A binder for this site, on a Nudix hydrolase domain-containing protein, has to satisfy aromatic rings and charged groups lying side by side. The rings favor burial, while the charges are costly to bury unless they find partners. The structures and binding effects described here are all computed, not measured.

Target sequence: MRWQVFGRRRVYGSEWVELWLDDVEIPGVGRVEHHVLRMPRACATAVVTDERGRFLLLYRHRFITGRWGWELPAGWVEAGEEPAAAIAREVEEETGWRPGRVEPLTEYFALTGISDARFHAFHVTGCTYVGEPRDAAEATRVEWLPEAEVVELLTGGQVSDGATQAALSYYLGPHRLAGG

Starting binder: SQQELFEFLDKILDKFEEVADKILENGGDEDDLEDAFDEFKEILKAAVDDEDLFRFYAFMLKRRFRRVLERHK

Structure prediction before any mutation:
Amino acid sequence: MRWQVFGRRRVYGSEWVELWLDDVEIPGVGRVEHHVLRMPRACATAVVTDERGRFLLLYRHRFITGRWGWELPAGWVEAGEEPAAAIAREVEEETGWRPGRVEPLTEYFALTGISDARFHAFHVTGCTYVGEPRDAAEATRVEWLPEAEVVELLTGGQVSDGATQAALSYYLGPHRLAGG
Amino acid sequence: SQQELFEFLDKILDKFEEVADKILENGGDEDDLEDAFDEFKEILKAAVDDEDLFRFYAFMLKRRFRRVLERHK
């Protein structure tokens, strides 16, 4: 059943995130005030492969979770920027590899129970090395990994980033089975 | 600094690869290589307090192990 929204109020807002309280009627439950995180910007991620079938991954620390983990290149889509352009920029800035071809892979909402956060995943190929990444080297390690090693990281619990898991799992499974 | 820690740990990986190459050059086998791997893994475990970083360097050590095996085939 469709839940009906009778009103909304913004509790907090910035160019990065908005917290709203929505007045919602839940069938069979009643009227509740539901927390909603509205994200002004989409996020883009890249499954980057080379001619040998290796994957470009980063190893980095995330202050929010306090964890180190392996991740795909990713970043915010800036105002007025197309998602494909955003991810091409982010791949180069984070890894020092300039994309040649950027193709859509999948799109999804990451946390539909609380947020409209939208993700655009791309398959990126034809990369050429253009120098050291512009991010501080201390915060990020960049590696080309054979597929077997990527699967090892996924099954071994060294990928805690949801956007990374989503894009890699889609690419390695459904995308291939559908002939992609 | 964090940079200095990573440089130190990377040198441990480099040393393992050097030792592993010499083992095979001197007629050692994969069992001898596994013994060296286990020893260096303990060295990494003693050098790194953070479990995530230890798992990273253990993974990288395993990549060096595979690379040495491939090089000597």
């Amino acid at each position: 059943m469709r839940w009906q929204v009778f009103g909304r109020r913004r509790v907090y807002g910035s160019e990065w995130v908005e917290l709203w309280l929505d007045d919602v009627e839940i069938p069979g439950v009643g009227r509740v005030e539901h927390h909603v995180l509205r994200m002004p910007r989409a996020c883009a991620t890249a499954v980057v492969t080379d001619e040998r079938g290796r994957f470009l991954l980063l190893y980095r620390h995330r202050f929010i979770t306090g964890r180190w983990g392996w991740e795909l290149p990713a970043g915010w889509v800036e105002a007025g920027e197309e998602p494909a352009a955003a991810i091409a920029r982010e791949v180069e800035e984070e890894t020092g590899w300039r994309p040649g071809r950027v193709e859509p892979l999948t799109e999804y909402f990451a946390l539909t129970g609380i947020s409209d956060a939208r993700f655009h995943a791309f398959h990126v190929t034809g990369c050429t090395y253009v120098g050291e990444p512009r991010d501080a080297a201390e915060a990020t390690r960049v590696e080309w990994l054979p597929e077997a090693e990527v699967v090892e990281l996924l099954t071994g619990g060294q990928v805690s980033d949801g956007a990374t898991q989503a894009a890699l799992s889609y690419y390695l499974g459904p995308h291939r089975l559908a002939g992609g | 600094s964090q940079q200095e820690l990573f440089e130190f740990l990377d040198k441990i990986l480099d040393k393992f690869e050097e030792v592993a190459d010499k083992i095979l050059e001197n007629g050692g086998d994969e069992d001898d290589l596994e013994d060296a791997f286990d020893e260096f893994k303990e060295i990494l475990k003693a050098a790194v307090d953070d479990e995530d970083l230890f798992r990273f360097y253990a993974f990288m050590l395993k990549r060096r192990f595979r690379r040495v095996l491939e090089r000597h085939k």

The target's strands present Tyr59, Trp68 and Trp70 alongside Arg67, Arg141 and Glu143, and a helix adds Glu149, Glu152 and Leu153. The binder meets them mainly with helix 3, assisted by helix 1. Each round alters the working design, the best predicted so far.

The first round makes Gln2Ile + Asp50Lys. Gln2, in helix 1, rests against target Trp68, which the loop residue Asp50 only grazes. The predicted effect is to reduce binding. Ile2 keeps its contact, and Lys50 reaches target Trp68 and hydrogen bonds to the backbone of Gly66, but binder Asp52 no longer lies against target Arg67. Adding positive charge near that arginine may be unfavorable, though the two substitutions are not separated.

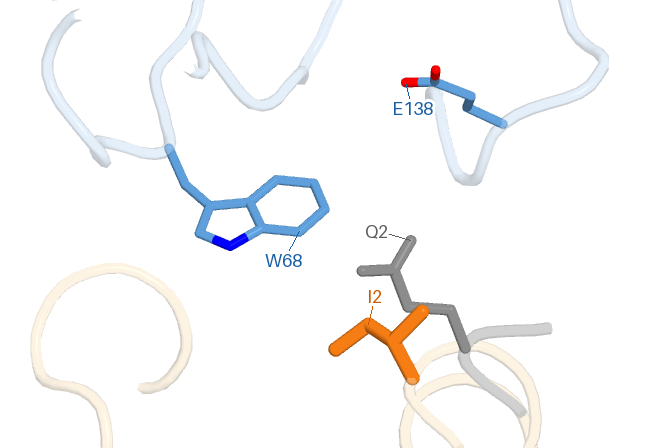
Gln2Ile beside target Trp68 and Glu138, with the old side chain gray, the new one orange and the target's residues blue. Dashes in these pictures mark polar contacts in a single prediction; the text counts only contacts that most of the models share.

Round 2 tries Gln3Asn + Phe59Tyr. Gln3 has no lasting contact, whereas Phe59, in helix 3, sits among target Trp70, Glu149, Glu152 and Leu153. In the prediction, this pair falls far short of the working design. No reliable bound arrangement emerges. One possibility is that the partly nonpolar site around the ring cannot accommodate a hydroxyl.

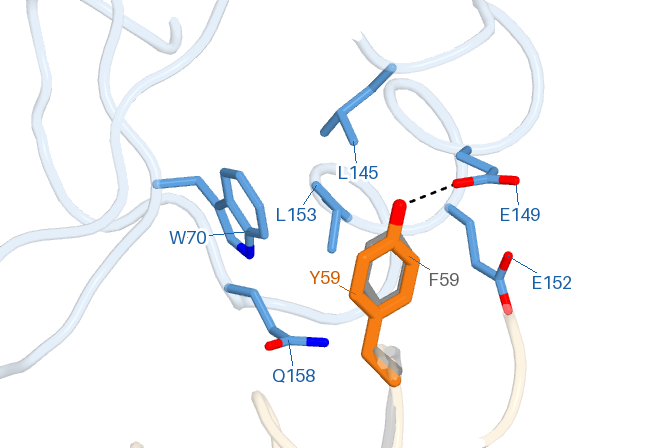
Phe59Tyr among target Trp70, Leu145, Glu149, Glu152 and Leu153.

Phe59His + Arg63Ser changes the same ring and its neighbor one turn along. Arg63 forms salt bridges with target Glu143 and Glu149, hydrogen bonds to the Trp144 backbone and lies along Leu145. The variant's predicted affinity drops sharply. Its placement is uncertain, but histidine is more polar than phenylalanine and serine has neither arginine's reach nor its charge, so either could be responsible.

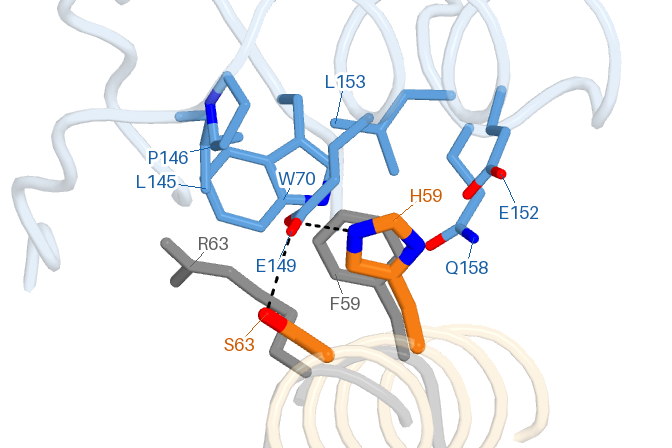
Phe59His + Arg63Ser near target Trp70, Leu145, Glu149 and Leu153.

Round 4 makes Phe56Tyr, in a helix 3 ring that touches target Tyr59, Trp70 and Arg141. The affinity it is expected to confer exceeds that of the working design. Tyr56 keeps the aromatic contacts and hydrogen bonds to target Arg141, which gains a contact with binder Phe6 and loses its bond to binder Tyr57. Tyrosine probably suits this position because it serves both nonpolar and polar neighbors. The substitution is carried forward.

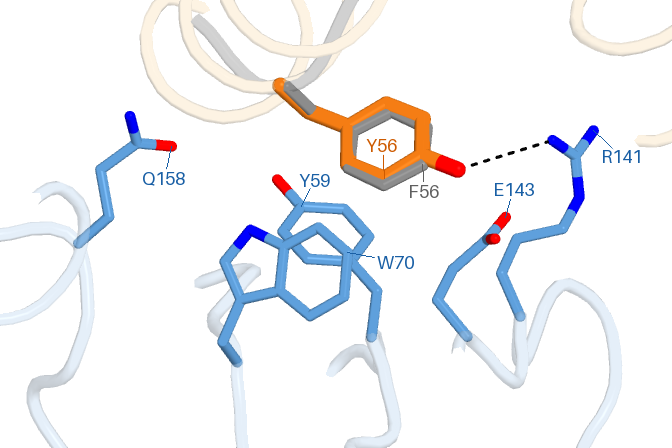
Phe56Tyr with target Tyr59, Trp70 and Arg141.

Glu7Lys reverses a helix 1 charge that has no steady partner on the target. In the model, it leaves binding essentially as it was. Lys7 finds no partner either, which presumably explains the indifference, and Glu7 stays.

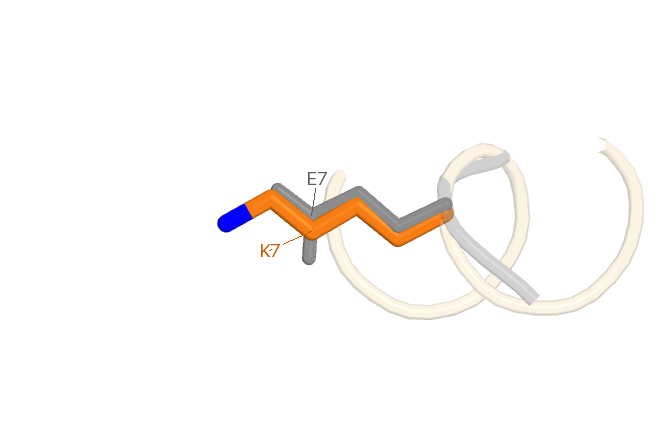
Glu7Lys, with no target residue near enough to be drawn.

Round 6 combines Phe6Tyr + Arg63Lys. Phe6, in helix 1, touches target Trp68, Ala139 and Arg141, while Arg63 spans target Glu143 and Glu149. This set is predicted to underperform the working design by a wide margin. Lys63 keeps target Glu149 and Leu145 but loses Glu143 and the Trp144 backbone. Tyr6 loses target Trp68, and binder Leu53 parts from both Tyr59 and Trp68. Lysine's single amino group probably cannot replace arginine's broad guanidinium, although Tyr6 may share the blame.

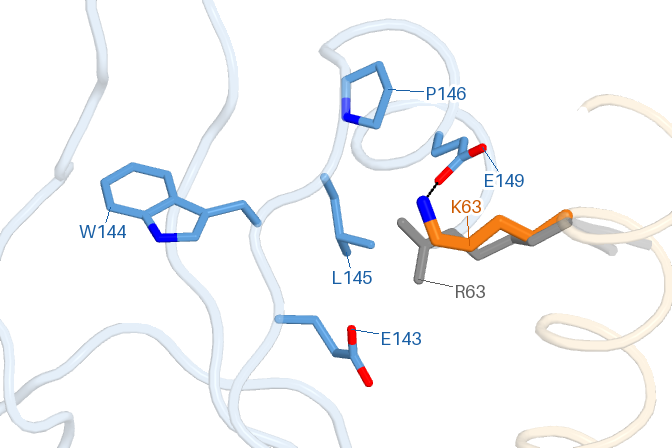
Arg63Lys beside target Glu143, Trp144, Leu145 and Glu149.

Gln2Leu + Asp50Tyr returns to the residues that respectively rest on and graze target Trp68. The variant's computed affinity is roughly maintained. Leu2 adds a contact with target Ala139 and binder Gln3 meets Glu138, while Tyr50 remains marginal. These peripheral additions bring no evident benefit, and neither substitution is kept.

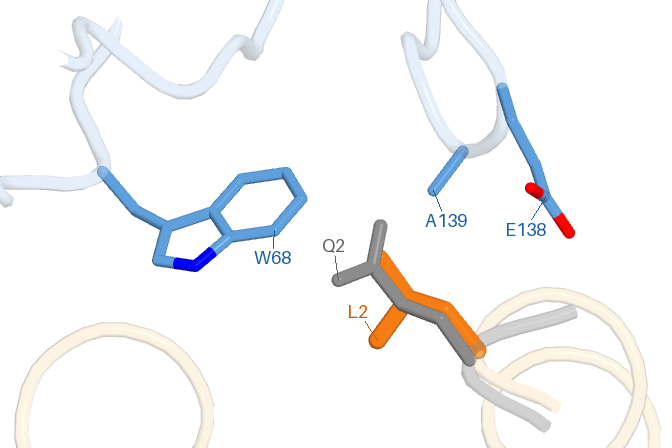
Gln2Leu near target Trp68, Glu138 and Ala139.

Round 8 tests Leu53Asn + Tyr56His. Leu53, in helix 3, lies against target Tyr59 and Trp68, and Tyr56 links target Tyr59, Trp70 and Arg141. The pair's predicted affinity trails that of the working design. Asn53 hydrogen bonds to target Tyr59 and still touches Trp68. His56 keeps the aromatic contacts but loses target Arg141, which bonds to binder Tyr57 again, and binder Arg63 loses its bond to the Trp144 backbone. Histidine may be too short to do tyrosine's job.

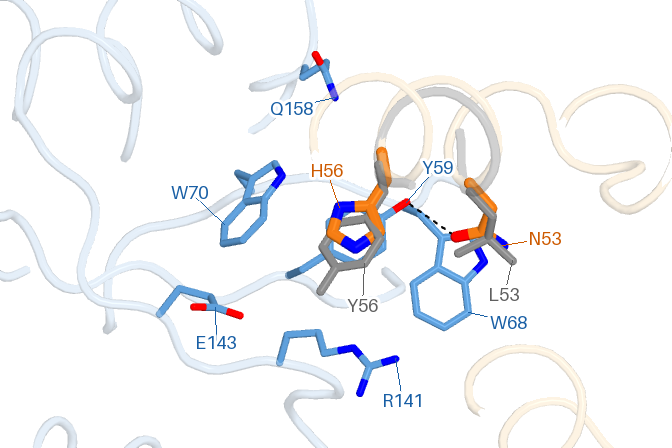
Leu53Asn + Tyr56His facing target Tyr59, Trp68, Trp70 and Arg141.

Leu53Thr + Arg55Glu alters the same leucine and a nearby arginine. Arg55 hydrogen bonds to the backbone of target Gly156 and touches Gln158, but sits close to the like charge of Arg67. The modelled result is weaker binding. Thr53 only brushes the target's rings, and Glu55 scarcely reaches Gln158. Any relief from repulsion seems to be outweighed by lost contact.

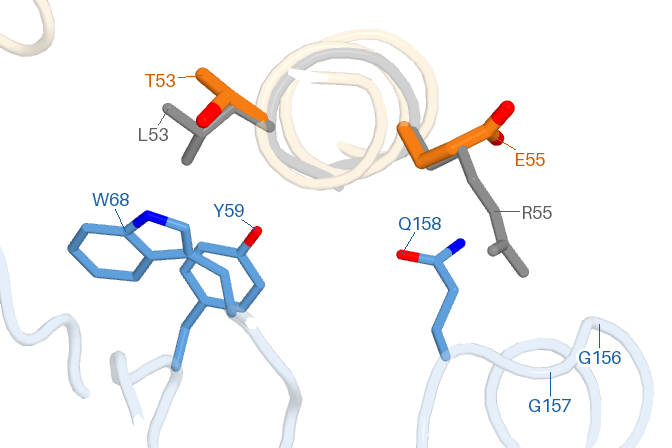
Leu53Thr + Arg55Glu near target Tyr59, Trp68, Gly156 and Gln158.

Round 10 makes Asp52Gln + Arg66Glu, at opposite ends of helix 3's binding face. Asp52 forms a salt bridge with target Arg67 and hydrogen bonds involving Tyr59 and Trp68, while Arg66 pairs with target Glu149 and Glu152. The variant is computed to rank far below the working design. The model cannot place it with confidence. Neutralizing one charge and reversing the other would be expected to remove attraction at one end and create repulsion at the other.

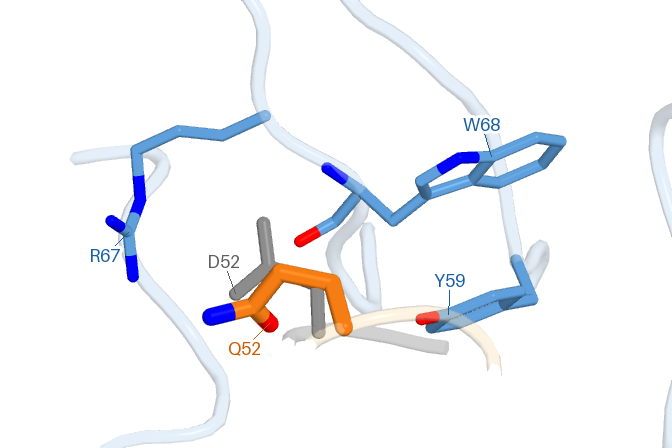
Asp52Gln beside target Tyr59, Arg67 and Trp68.

Tyr56Met + Phe59Lys replaces the rings that share target Trp70, with Phe59 also touching Leu145, Leu153 and the nearby glutamates. Predicted affinity decreases steeply. No dependable complex is obtained. Although lysine might pair with a glutamate, flexible chains probably cover this nonpolar surface less well than rings do.

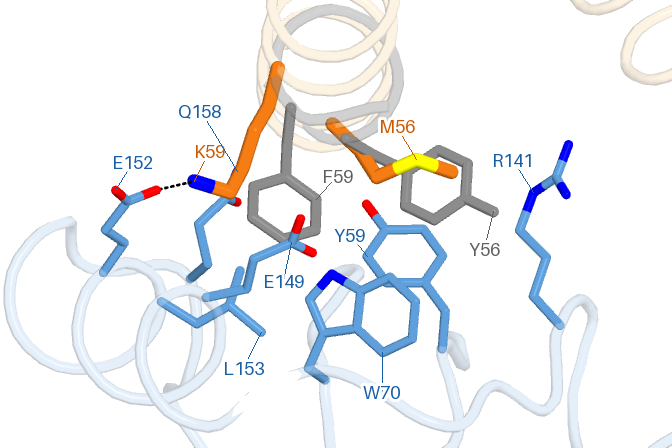
Tyr56Met + Phe59Lys near target Tyr59, Trp70, Arg141, Glu149 and Glu152.

Round 12 pairs Asp50Leu + Arg63Tyr, changing the loop residue at the fringe of target Trp68 and the arginine between target Glu143 and Glu149. The expected affinity lies far below that of the working design. The binding geometry is unresolved. Since position 50 contributes little contact, the likelier cause is that neutral tyrosine cannot form the salt bridges.

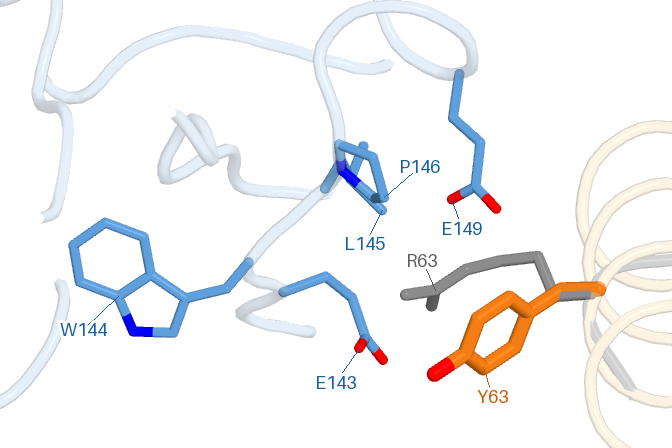
Arg63Tyr, with the variant laid onto the earlier design's pose, near target Glu143, Trp144 and Glu149.

Tyr56Ala + Arg63Tyr changes that arginine together with the ring adjoining target Tyr59, Trp70 and Arg141. The predicted consequence is a large loss of binding. Again there is no trustworthy arrangement to inspect. Alanine would leave the target's rings less covered, plausibly compounding the loss of charge at binder position 63.

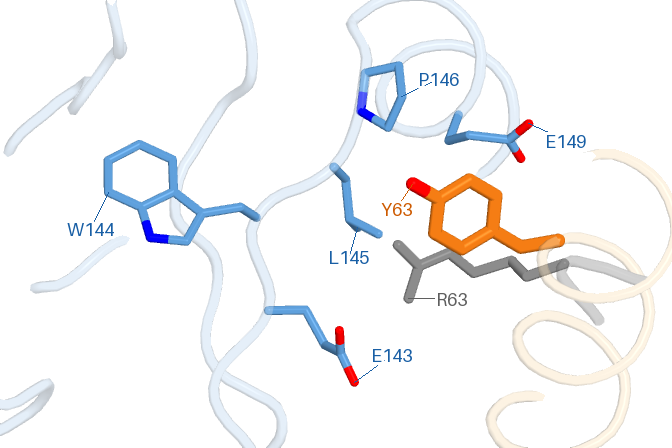
Arg63Tyr beside target Glu143, Trp144, Leu145 and Glu149.

Round 14 makes Asp52Glu + Arg63Lys, conserving the charges that face target Arg67 and the target glutamates, respectively. This set is predicted to perform far worse than the working design. Glu52 reproduces the aspartate's contacts, but Lys63 again misses target Glu143 and the Trp144 backbone, and binder Leu53 again leaves the target's rings. The shared pattern with round 6 suggests that position 63 needs arginine's shape as well as its charge.

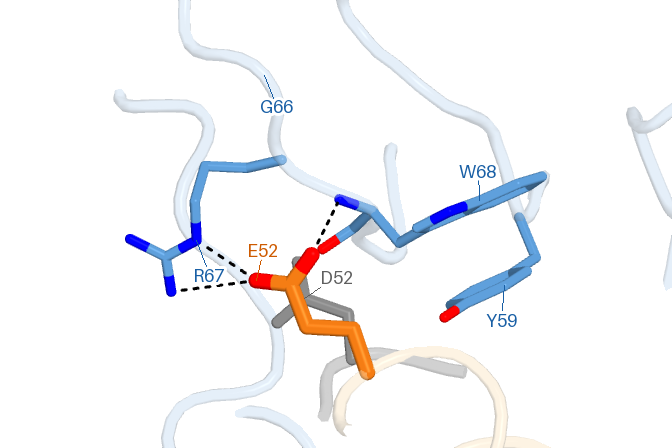
Asp52Glu with target Tyr59, Gly66, Arg67 and Trp68.

Gln2Ile + Arg55Asn changes the glutamine on target Trp68 and the arginine near target Gly156, Gln158 and Arg67. The variant's modelled affinity increases. Ile2 stays on the tryptophan. Asn55 gives up target Gly156 but keeps Gln158, adding a backbone hydrogen bond there. Removing the repulsion while retaining contact, which Glu55 largely failed to do, may account for the gain. Both substitutions are carried forward, and Ile2's presence here casts further suspicion on Lys50 in round 1.

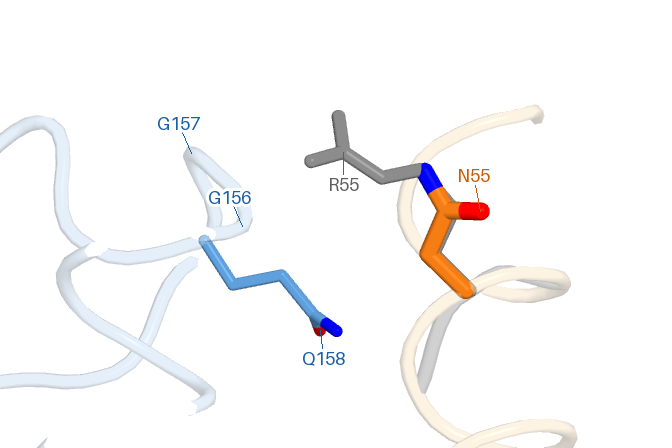
Arg55Asn beside target Gly156, Gly157 and Gln158.

Round 16 tries Leu53Asn + Tyr57Phe. Leu53 still lies against target Tyr59 and Trp68, while Tyr57, also in helix 3, now hardly reaches target Arg141. The pair's predicted affinity surpasses that of the working design. Asn53 hydrogen bonds to target Tyr59 through side chain and backbone and keeps Trp68, while Phe57 remains peripheral. Binder Tyr56 bonds to target Arg141, Phe6 reaches target Tyr59, and Gln3 bonds to the target's Ala139 backbone. Removing the hydroxyl at 57 may leave the arginine to Tyr56, and round 8's setback now looks more attributable to His56. Both substitutions are kept, with their shares of the gain unknown.

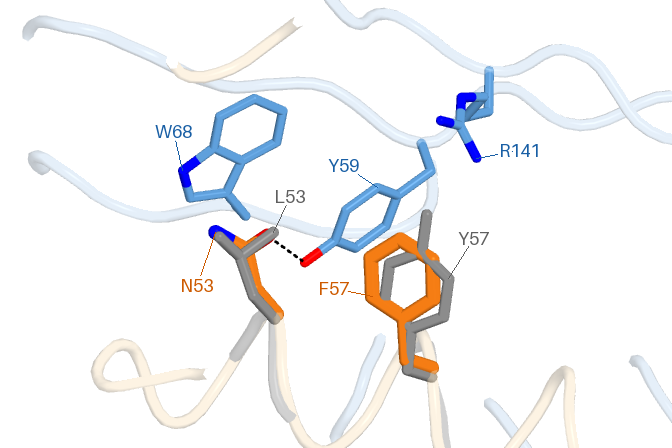
Leu53Asn + Tyr57Phe near target Tyr59, Trp68 and Arg141.

Asp38Glu lengthens a helix 2 side chain that makes no persistent contact with the target. Computed binding is basically unchanged. Glu38 also stays clear of the interface, which probably explains the result, and Asp38 is retained.

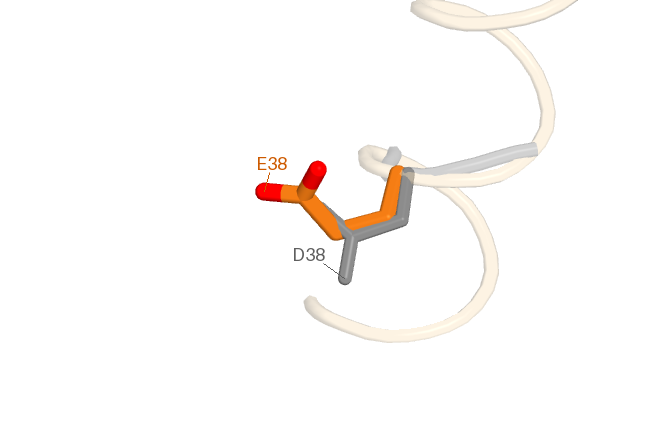
Asp38Glu, with no target residue close enough to show.

Round 18 makes Val48Ile, at a loop position without a regular target contact. The variant is predicted to roughly match the working design. The extra methylene finds nothing on the target to engage, and Val48 stays.

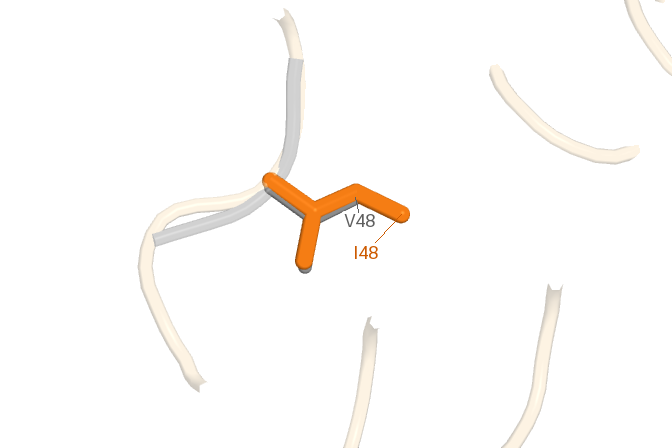
Val48Ile, with no target residue within drawing distance.

The best design overall is the one from round 16, carrying Gln2Ile + Leu53Asn + Arg55Asn + Phe56Tyr + Tyr57Phe. It is predicted to bind far better than the starting design, with a confidently modelled interface.

Final binder: SIQELFEFLDKILDKFEEVADKILENGGDEDDLEDAFDEFKEILKAAVDDEDNFNYFAFMLKRRFRRVLERHK

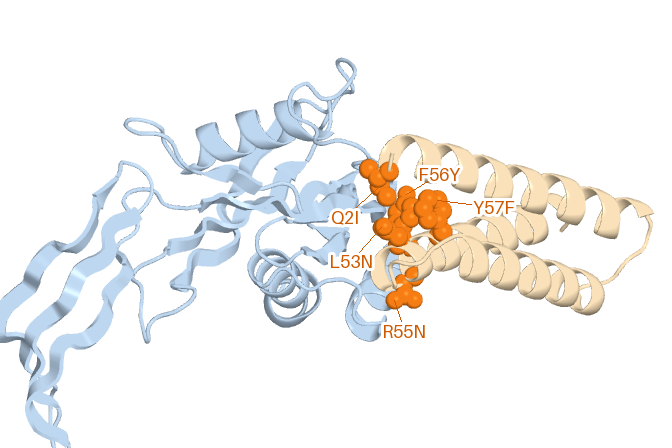
The whole final complex, with the target pale blue, the binder pale orange and side chains that differ from the start shown as orange spheres.

The predictions favor a binder whose helix 3 has an aromatic center flanked by matched charges. At the center, position 56 prefers tyrosine, which covers target Tyr59 and Trp70 while bonding to Arg141, the only gain traced to a single substitution. Position 59 fares best as phenylalanine, against target Trp70, Leu145 and Leu153. On one flank, binder Asp52 pairs with target Arg67. On the other, binder Arg63 and Arg66 meet target Glu143, Glu149 and Glu152.

Around this core, the favored design has neutral amides at 53 and 55, facing target Tyr59 and Gln158, and phenylalanine at 57. Helix 1 supplies Ile2 and Phe6 against target Trp68 and Ala139, and Asp10 opposite target Arg141. The predictions argue against replacing Arg63, even with lysine, putting polar groups at 59, giving up the tyrosine at 56 or disturbing the flanking salt bridges, although most of these warnings rest on paired substitutions. The changes tried at 7, 38 and 48, away from the target, make little predicted difference.